# Mutating an antibody Fv against archaeal ACR

The target, ACR from Archaea: MKIRFNKKSFSLDVKTVSPFGKFTGLMFKSRNTSNLLFKFHQNELCTIHSFFVFFPFLAIWLDKNNNVLEWNFVRSFTLAVTPKNSPAMLIELPLNRKNLDIFSLFVDKKETFKYL

The starting Fv, with each chain numbered sequentially: VH: EVQLVESGPALVKPTQTLTLTCSFSGFSLNTDGMGISWIRQPPGKALEWLALILYFEGEDYITYSSSLKTRLTISKDTSKSQVVLTMTNMDPVDTATYYCARSGGETIELRLAFGLWGRGTLVTVSS VL: QPVLTQPPSASGTPGQRVTISCSGSSSNMGDILISWYQQVPGTAPKLLIYGNNKRPSGVPDRFSGSKSATSASLAISGLQSEDEADYYCAALDPLSPTGFVFGGGTKLTVL

Modelled complex:
């Protein structure tokens, strides 16, 4: 999948989440699990949480054209994280070694290093 | 045989600290997604979840009821097969039967349900 | 405040089907996993249903669960006198996922 941030394109490997997977997300997964893609319906509230997610991850909120609207560095057991925009999609990107290059586009390496 | 047994004082005075022990047997808490919760029930009233200690990938994770978290501490001692709950500043409204319960299994649905319960222990808070 | 609302009581006669509802404070329950517990007075709760509609081993198939976008339901078919108990739904708190929440409970009377 390609996403656009600051007029540049970046490739990501993602798994599209089934309806059941929208509830579970990254819950009880290893930090080396797949990156997840969530798709939302029109006017759907897109609040997420990280309860029973045992590692930090990056939430990347996208419009329908794969442009990055906003992002959040989400820690384990975080309450509600609500996007300010009305996104069409969300990518949940676990903080792990395979994702470090993408993480560094959004989050300072000093912030991520203490979790590795 | 797999079981949980709660123990602790039957009577506590207001302002005192309550310490409850959940003794477990027939299983290990060092299984991914396995957790022990404390749940209470005031006489004639509904169940209320208090705290969880849960094992995942070599680490223990602890969560508390948001309304009570400043009063609660949960810990485990795997060498004694015990989980301990401490609740500070007890009040007569905290009079309840206190249960420990186990969550866990191979599926997320089982990890989010309380499949095994202790018999409960009544704690009365009275002057 | 409880996040999950149940009727305080329900009743039926032997052989009938009874349903007990469990509603969230929001109108959308679509993504929540519900579990159900039976508590005979003076005893500990017992798991009846997990994952909205799944029965653990040893629970009769006359107990069933379902969930819609707006509520969850426990159904008891072929009602028996021993089904007289309190029934609780539970879930990870949908408003503040810091932990689990139980419904207020439903006292089922078998007439």
């Amino acid at each position: 999948m390609k996403i656009r941030f600051n007029k540049k394109s970046f490739s990501l490997d993602v798994k599209t989440v089934s309806p059941f997977g929208k509830f579970t997300g990254l819950m009880f997964k290893s930090r080396n699990t797949s990156n997840l893609l969530f798709k939302f319906h029109q006017n759907e509230l897109c609040t997420i949480h990280s309860f029973f997610v045992f590692f930090p991850f990056l939430a990347i909120w996208l419009d329908k054209n794969n442009n990055v609207l906003e992002w959040n560095f989400v820690r384990s057991f975080t309450l509600a994280v609500t996007p300010k925009n009305s996104p069409a999609m969300l990518i949940e990107l676990p903080l792990n070694r395979k994702n470090l290059d993408i993480f560094s586009l959004f989050v300072d390496k000093k912030e991520t290093f203490k979790y590795l | 045989e797999v079981q949980l047994v709660e123990s602790g004082p039957a009577l506590v005075k207001p302002t005192q600290t309550l310490t409850l022990t959940c003794s477990f047997s027939g299983f290990s808490l060092n299984t991914d997604g396995m957790g022990i919760s404390w749940i209470r029930q005031p006489p004639g009233k509904a169940l209320e979840w208090l705290a969880l200690i849960l094992y995942f990938e070599g680490e223990d994770y602890i969560t508390y009821s948001s309304s009570l978290k400043t009063r609660l501490t949960i810990s485990k001692d795997t060498s004694k097969s015990q989980v301990v709950l401490t609740m500070t500043n007890m009040d007569p409204v905290d009079t309840a039967t206190y249960y420990c319960a186990r969550s866990g299994g191979e599926t997320i649905e089982l990890r989010l349900a309380f499949g095994l319960w202790g018999r409960g222990t009544l704690v009365t808070v009275s002057s | 405040q409880p996040v999950l609302t149940q009727p305080p009581s329900a009743s039926g006669t032997p052989g009938q089907r009874v349903t007990i509802s469990c509603s969230g404070s929001s109108s959308n329950m679509g993504d929540i996993l519900i579990s159900w517990y039976q508590q005979v007075p003076g005893t500990a709760p017992k798991l009846l249903i997990y994952g909205n509609n799944k029965r653990p081993s040893g629970v009769p198939d006359r107990f069933s669960g379902s969930k819609s976008a707006t509520s969850a339901s426990l159904a008891i078919s072929g009602l028996q006198s021993e089904d007289e108990a309190d029934y609780y739904c539970a879930a990870l708190d949908p408003l503040s996922p810091t932990g689990f929440v139980f419904g207020g409970g439903t006292k089922l009377t078998v007439l």

Every structure and outcome here is a computed prediction, and none is a laboratory measurement.

## Step 1. Heavy-chain Y61F

Does heavy-chain Y61F make the antibody bind ACR better?

No, predicted binding stays about the same. Heavy-chain Y61, in CDR-H2, rests against target F54 and F77, and phenylalanine keeps both contacts. The mutation removes only the hydroxyl, which suggests that the ring does the useful work against these aromatic side chains. The starting Fv remains the working design.

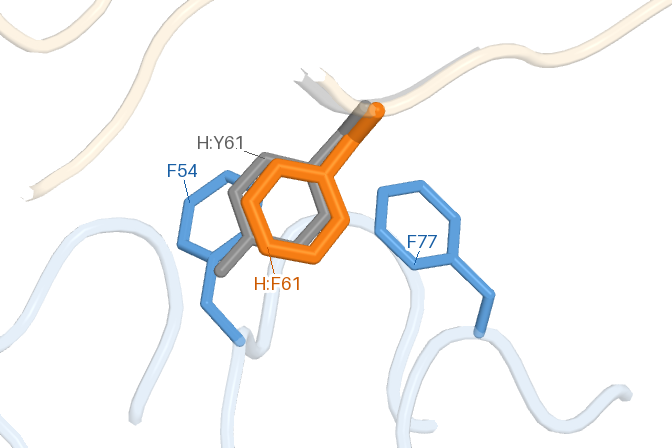
Heavy-chain Y61F beside target F54 and F77, with the old side chain in gray, the new one in orange and the target's residues in blue. Dashes in these pictures mark polar contacts in a single prediction; only those that persist from model to model count as bonds in the text.

## Step 2. Light-chain L33P/P97G

What is the expected outcome of light-chain L33P/P97G relative to the working design?

Binding is predicted to improve. In CDR-L1, light-chain L33 touches target F23, whereas proline reaches both F20 and F23 on the same target helix. In CDR-L3, light-chain P97 gives up its contact with target F51, and the glycine only grazes target L79. Nearby, light-chain P94 now meets target F51, and light-chain L92 gains target F23.

Proline's compact ring may fit the helix's phenylalanines well, and glycine may let CDR-L3 settle differently, but their contributions cannot be separated. Both mutations enter the working design.

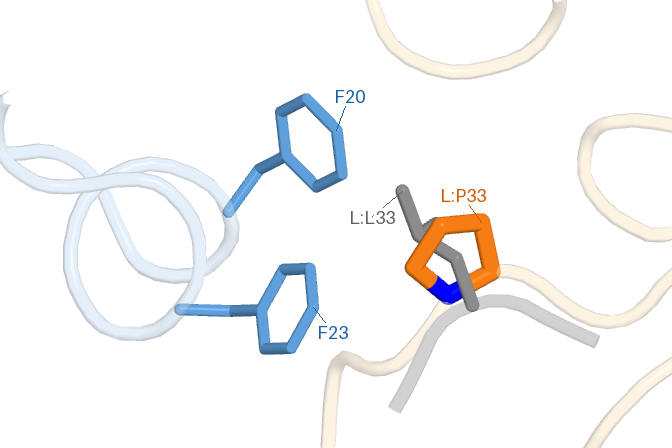
Light-chain L33P beside target F20 and F23.

## Step 3. Heavy-chain Y61Q with light-chain P33L

How does heavy-chain Y61Q with light-chain P33L affect binding strength?

Predicted binding strength decreases. Heavy-chain Q61 still touches target F54 but lacks the tyrosine's contact with target F77. Restoring light-chain L33 keeps target F23 and forfeits F20, while light-chain L92 also parts from target F23. A polar amide is plausibly a poor substitute for a ring among phenylalanines, although either mutation could be responsible. Neither is kept.

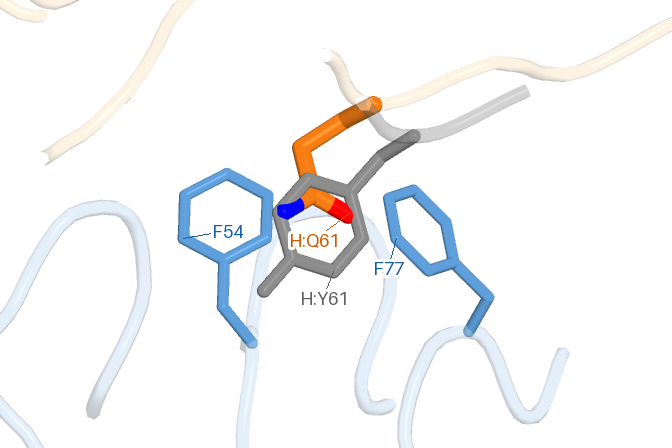
Heavy-chain Y61Q beside target F54 and F77.

## Step 4. Heavy-chain I108Q with light-chain I32T

Would the variant with heavy-chain I108Q and light-chain I32T bind less well than the working design?

Yes, it is predicted to bind less well. Heavy-chain I108, in CDR-H3, lies against target T24 and F28. Glutamine keeps target F28 and forms a hydrogen bond to the backbone of target M27, but loses T24. In CDR-L1, light-chain I32 touches target F23, while threonine has no lasting contact. Heavy-chain L112 picks up target F28, yet light-chain P33 loses target F20 and light-chain L92 loses target F23.

Both mutations exchange a hydrophobic side chain for a polar one, and the new hydrogen bond apparently does not repay the lost packing. The working design is unchanged.

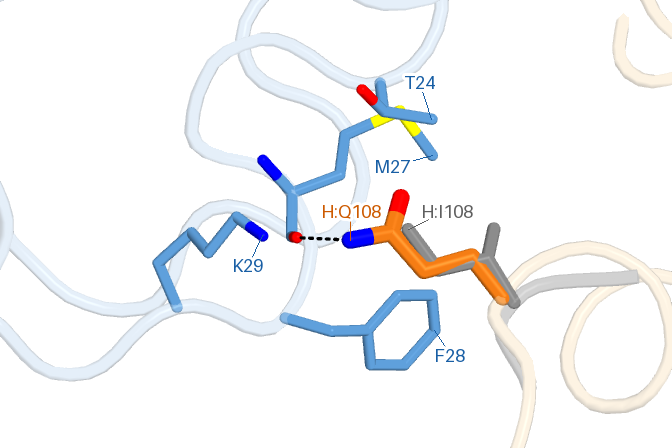
Heavy-chain I108Q among target T24, M27, F28 and K29.

## Step 5. Heavy-chain F56I with light-chain P94D

Does heavy-chain F56I with light-chain P94D help or hurt?

It hurts predicted binding severely. In the working design, heavy-chain F56 in CDR-H2 spans target F28, K29 and F54, and light-chain P94 in CDR-L3 sits against target F23, H49 and F51. The variant cannot be placed reliably on the target, so its contacts are unknown. Isoleucine lacks a broad aromatic face, and aspartate brings a charge into largely nonpolar surroundings. Either could explain the loss, and both are discarded.

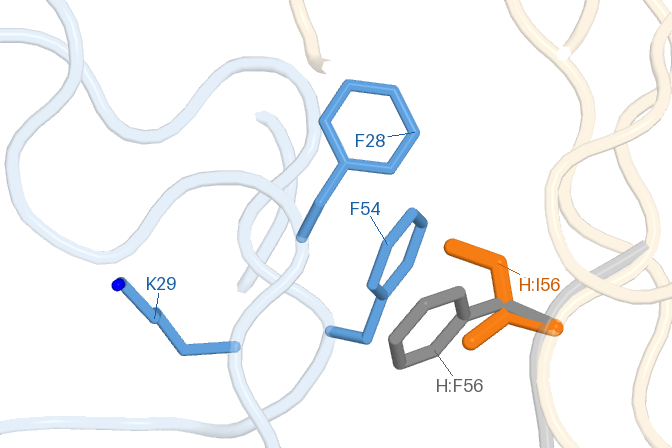
Heavy-chain F56I, laid onto the earlier design's pose, beside target F28, K29 and F54.

## Step 6. Heavy-chain R111Y

Is heavy-chain R111Y a gain, a loss or neutral for binding?

It is a large predicted loss. Heavy-chain R111, in CDR-H3, leans on target F28, and so does the tyrosine. Elsewhere, light-chain P33 loses target F20 and light-chain L92 loses target F23, but these modest changes do not explain so large a drop. Arginine's charge or flexibility may support the loop in a way that a rigid ring cannot. The working design keeps its arginine.

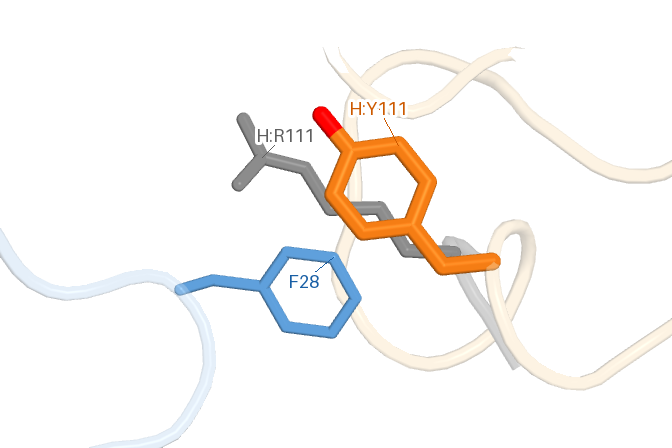
Heavy-chain R111Y beside target F28.

## Step 7. Heavy-chain G33L/Y61M

Does heavy-chain G33L/Y61M improve binding to ACR?

No, the variant is predicted to bind far worse. Heavy-chain G33, in CDR-H1, only brushes target F28, while heavy-chain Y61 covers target F54 and F77. No dependable arrangement of the complex emerges after the mutations. Leucine may crowd the space around the glycine or strain its backbone, and methionine offers no flat ring to the target's phenylalanines, but the cause remains unresolved. Neither mutation is carried forward.

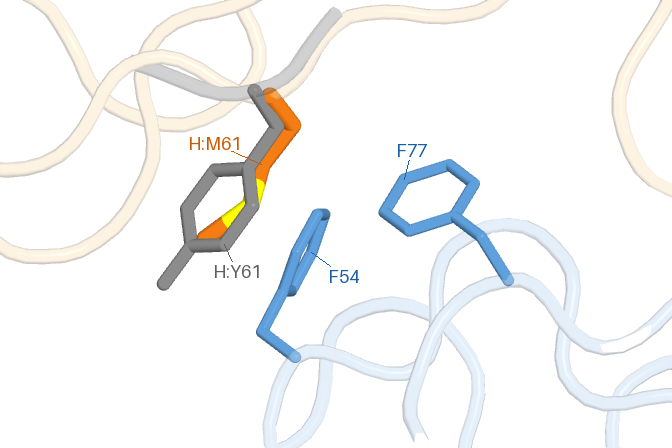
Heavy-chain Y61M, laid onto the earlier design's pose, beside target F54 and F77.

## Step 8. Heavy-chain I108S with light-chain G97V

How is heavy-chain I108S with light-chain G97V expected to compare with the working design?

Binding is expected to be greatly impaired. Beforehand, heavy-chain I108 contacts target T24 and F28, and light-chain G97 lies just within reach of target L79. The variant's placement is too uncertain to assign new contacts. Serine removes most of the isoleucine's nonpolar surface, and branched valine may restrict a loop that glycine leaves flexible.

As in step 4, a polar replacement for heavy-chain I108 accompanies a decline, but again another mutation could share the blame. The working design stands.

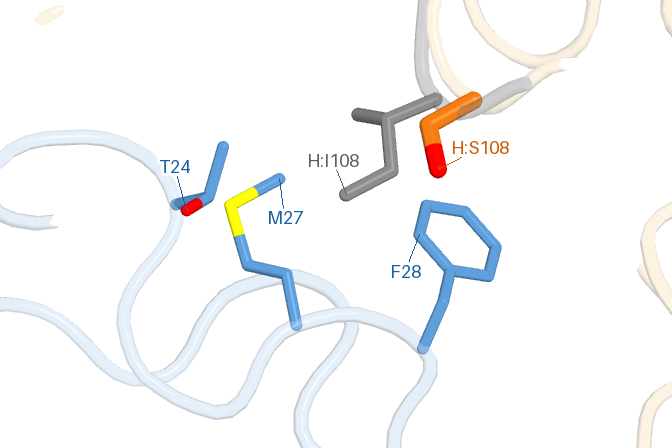
Heavy-chain I108S, laid onto the earlier design's pose, beside target T24, M27 and F28.

## Step 9. Heavy-chain F56S

What does heavy-chain F56S do to binding strength?

Computed binding strength falls sharply. Where the phenylalanine reaches target F28, K29 and F54, serine retains only F54. Heavy-chain L54 also loses target F28, and light-chain L92 loses target F23. A new hydrogen bond from heavy-chain Y61 to the backbone of target F54 does not compensate.

Because this mutation comes alone, it points directly to heavy-chain F56, whose ring probably anchors CDR-H2 among the target's phenylalanines. That reading also fits step 5. The mutation is rejected.

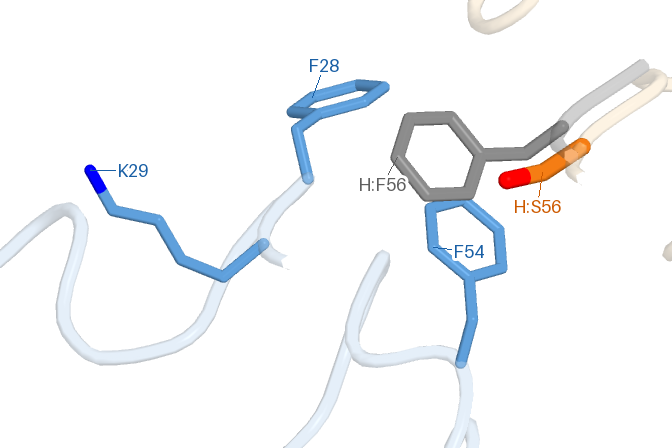
Heavy-chain F56S beside target F28, K29 and F54.

## Step 10. Light-chain D31L/P33V

Would the light-chain D31L/P33V variant bind less well than the working design?

No, it is predicted to bind about as well. Light-chain D31, in CDR-L1, skims target P19, F20, K22 and F23, whereas leucine settles against target L45. Light-chain V33 holds target F23 but not F20, and light-chain I32 and L92 both lose target F23. The new leucine contact may offset the reduced packing on the helix, or the lost contacts may matter little. The working design stays as it is.

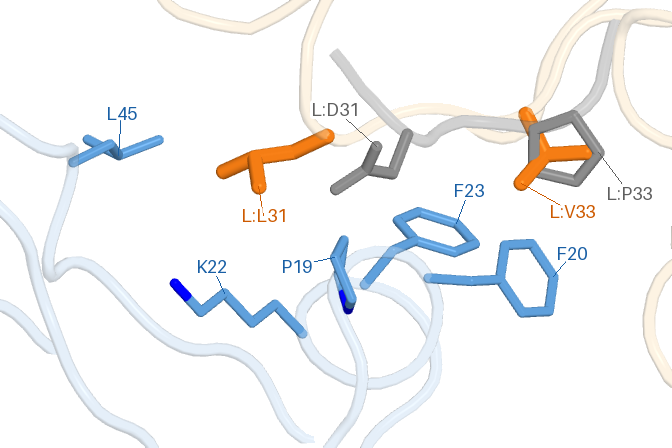
Light-chain D31L/P33V among target P19, F20, K22, F23 and L45.

## Step 11. Heavy-chain R111Y with light-chain P33S

Does pairing heavy-chain R111Y with light-chain P33S help or hurt?

It hurts modelled binding greatly. The antibody adopts a different pose, in which heavy-chain Y111 touches target F54 as well as the F28 that arginine contacts. Light-chain S33 makes no consistent contact, where proline meets target F20 and F23. Heavy-chain R111Y is already very costly alone in step 6, so the serine's share is unclear. An extra aromatic contact evidently need not mean a better interface, and neither mutation is kept.

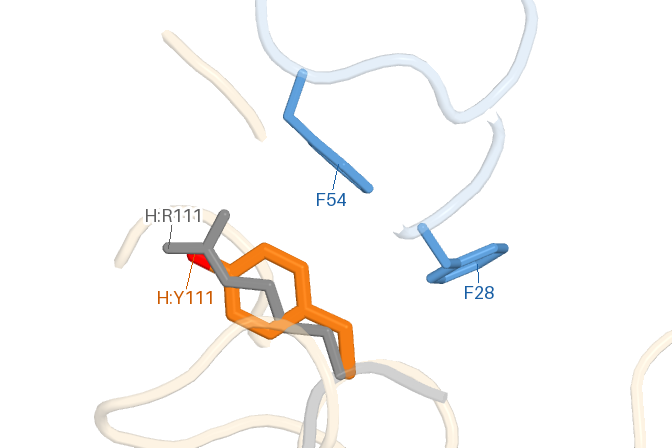
Heavy-chain R111Y beside target F28 and F54, with the old binder laid onto the new pose.

## Step 12. Light-chain P94Y

Does light-chain P94Y count as a gain, a loss or neutral?

It is predicted to be neutral. Tyrosine preserves the proline's contacts with target F23 and H49 but drops F51. Heavy-chain I108 gains target M27, while light-chain P33 loses target F20 and light-chain L92 loses target F23. This CDR-L3 site seems to have room for a larger ring without rewarding it. Those last two losses also occur in step 6, so they are unlikely to account for the decline there by themselves. The working design retains light-chain P94.

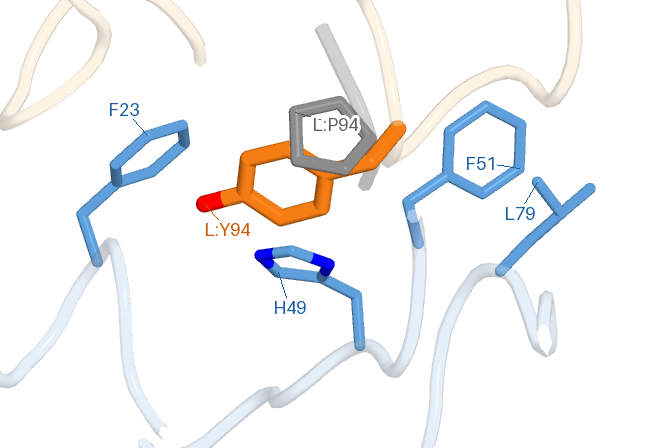
Light-chain P94Y among target F23, H49, F51 and L79.

## Step 13. Heavy-chain R111I with light-chain L95P

Does heavy-chain R111I with light-chain L95P make the antibody bind better?

No, predicted binding is much worse. Heavy-chain R111 contacts target F28 in the working design, and light-chain L95, in CDR-L3, contacts target T47. The variant yields no trustworthy pose for comparison. Another uncharged replacement for the arginine fares badly, consistent with a need for its charge or reach, although proline could also distort CDR-L3. Both mutations are dropped.

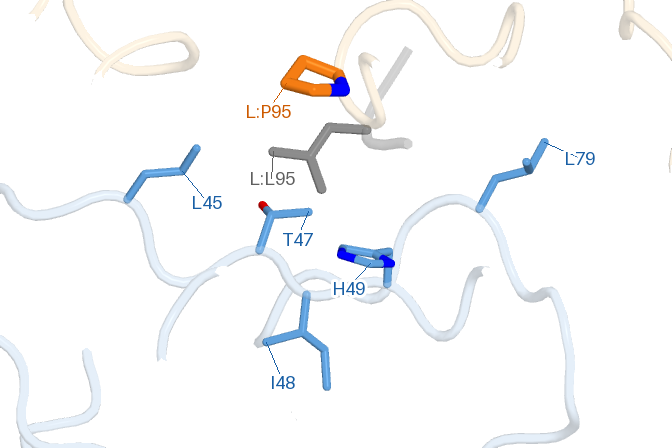
Light-chain L95P, laid onto the earlier design's pose, near target L45, T47, I48, H49 and L79.

## Step 14. Heavy-chain L54V with light-chain G30R

What binding outcome is expected from heavy-chain L54V with light-chain G30R?

Binding is expected to improve over the working design. In CDR-H2, heavy-chain L54 touches target F28 and F54, while valine touches target F52 and F54. The shorter side chain stays hydrophobic and may fit this aromatic cluster more comfortably. Light-chain position 30, in CDR-L1, has no persistent target contact as either glycine or arginine, but it could act through loop shape or charge. Neither mutation can claim the credit alone, and both join the working design.

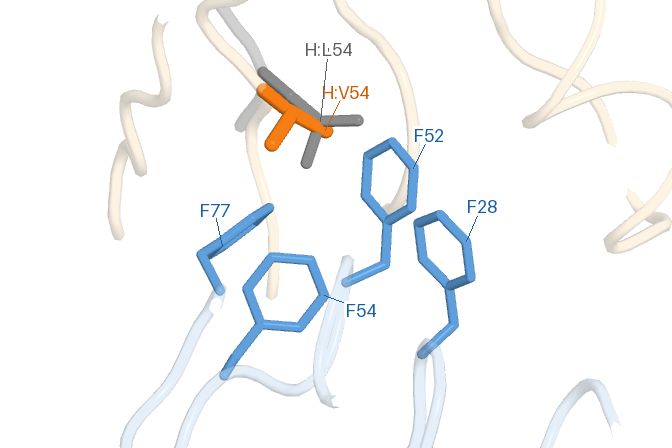
Heavy-chain L54V among target F28, F52, F54 and F77.

## Step 15. Heavy-chain G35S

What is the impact of heavy-chain G35S on binding strength?

Predicted binding strength increases. Neither glycine nor serine at this CDR-H1 position stays in touch with the target, so direct contacts do not explain the gain. Serine might steady the backbone or form a hydrogen bond within the antibody that supports the binding loops. The mutation is carried forward.

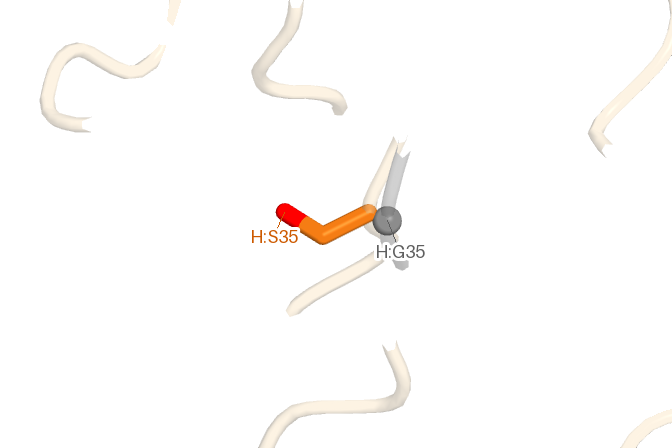
Heavy-chain G35S, with no target residue close enough to be drawn.

## The best design

The best design carries heavy-chain G35S/L54V and light-chain G30R/L33P/P97G. Its interface is modelled with confidence, and it is predicted to bind far better than the starting Fv.

Its sequence: VH: EVQLVESGPALVKPTQTLTLTCSFSGFSLNTDGMSISWIRQPPGKALEWLALIVYFEGEDYITYSSSLKTRLTISKDTSKSQVVLTMTNMDPVDTATYYCARSGGETIELRLAFGLWGRGTLVTVSS VL: QPVLTQPPSASGTPGQRVTISCSGSSSNMRDIPISWYQQVPGTAPKLLIYGNNKRPSGVPDRFSGSKSATSASLAISGLQSEDEADYYCAALDPLSGTGFVFGGGTKLTVL

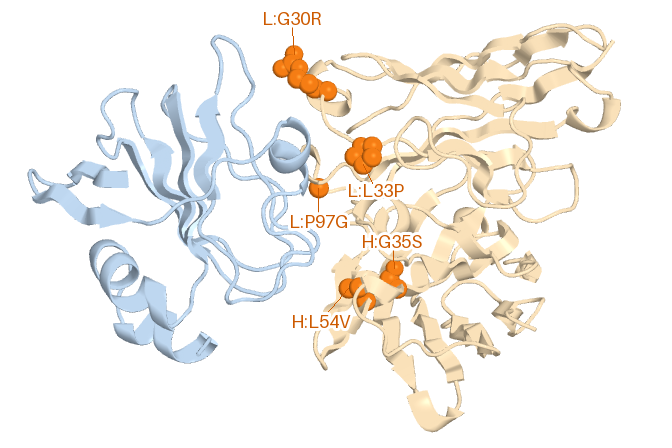
The whole final complex, with the target in pale blue, the binder in pale orange and the side chains that differ from the start as orange spheres.

## What ACR wants from a binder

The predictions favor a mostly nonpolar surface fitted around the target's phenylalanines. At target F28, F54 and F77, they favor aromatic rings in CDR-H2: heavy-chain F56, and either tyrosine or phenylalanine at heavy-chain position 61. Target F28 also meets heavy-chain R111, which is best left as arginine, and heavy-chain I108, which probably needs to stay hydrophobic. Target F52 is covered by heavy-chain L52, V54 and L112 together with light-chain L92 and F100, although most of these positions go untested.

On the target helix, F20 and F23 suit the compact light-chain P33, with valine tolerated there alongside light-chain D31L. Near target H49 and F51, light-chain position 94 accepts proline or tyrosine, and glycine at light-chain position 97 is part of a favorable pair of mutations. Supporting positions matter too, since heavy-chain S35 improves predicted binding without a steady target contact.

The clearest things to avoid are serine in place of heavy-chain F56 and tyrosine in place of heavy-chain R111, each very costly alone. Paired mutations suggest further caution with polar side chains at heavy-chain positions 61 and 108 or light-chain position 32, a negative charge at light-chain position 94, proline at light-chain position 95, and bulk in place of heavy-chain G33 or light-chain G97. Where a variant trades nonpolar packing for a backbone hydrogen bond, the predictions favor keeping the packing.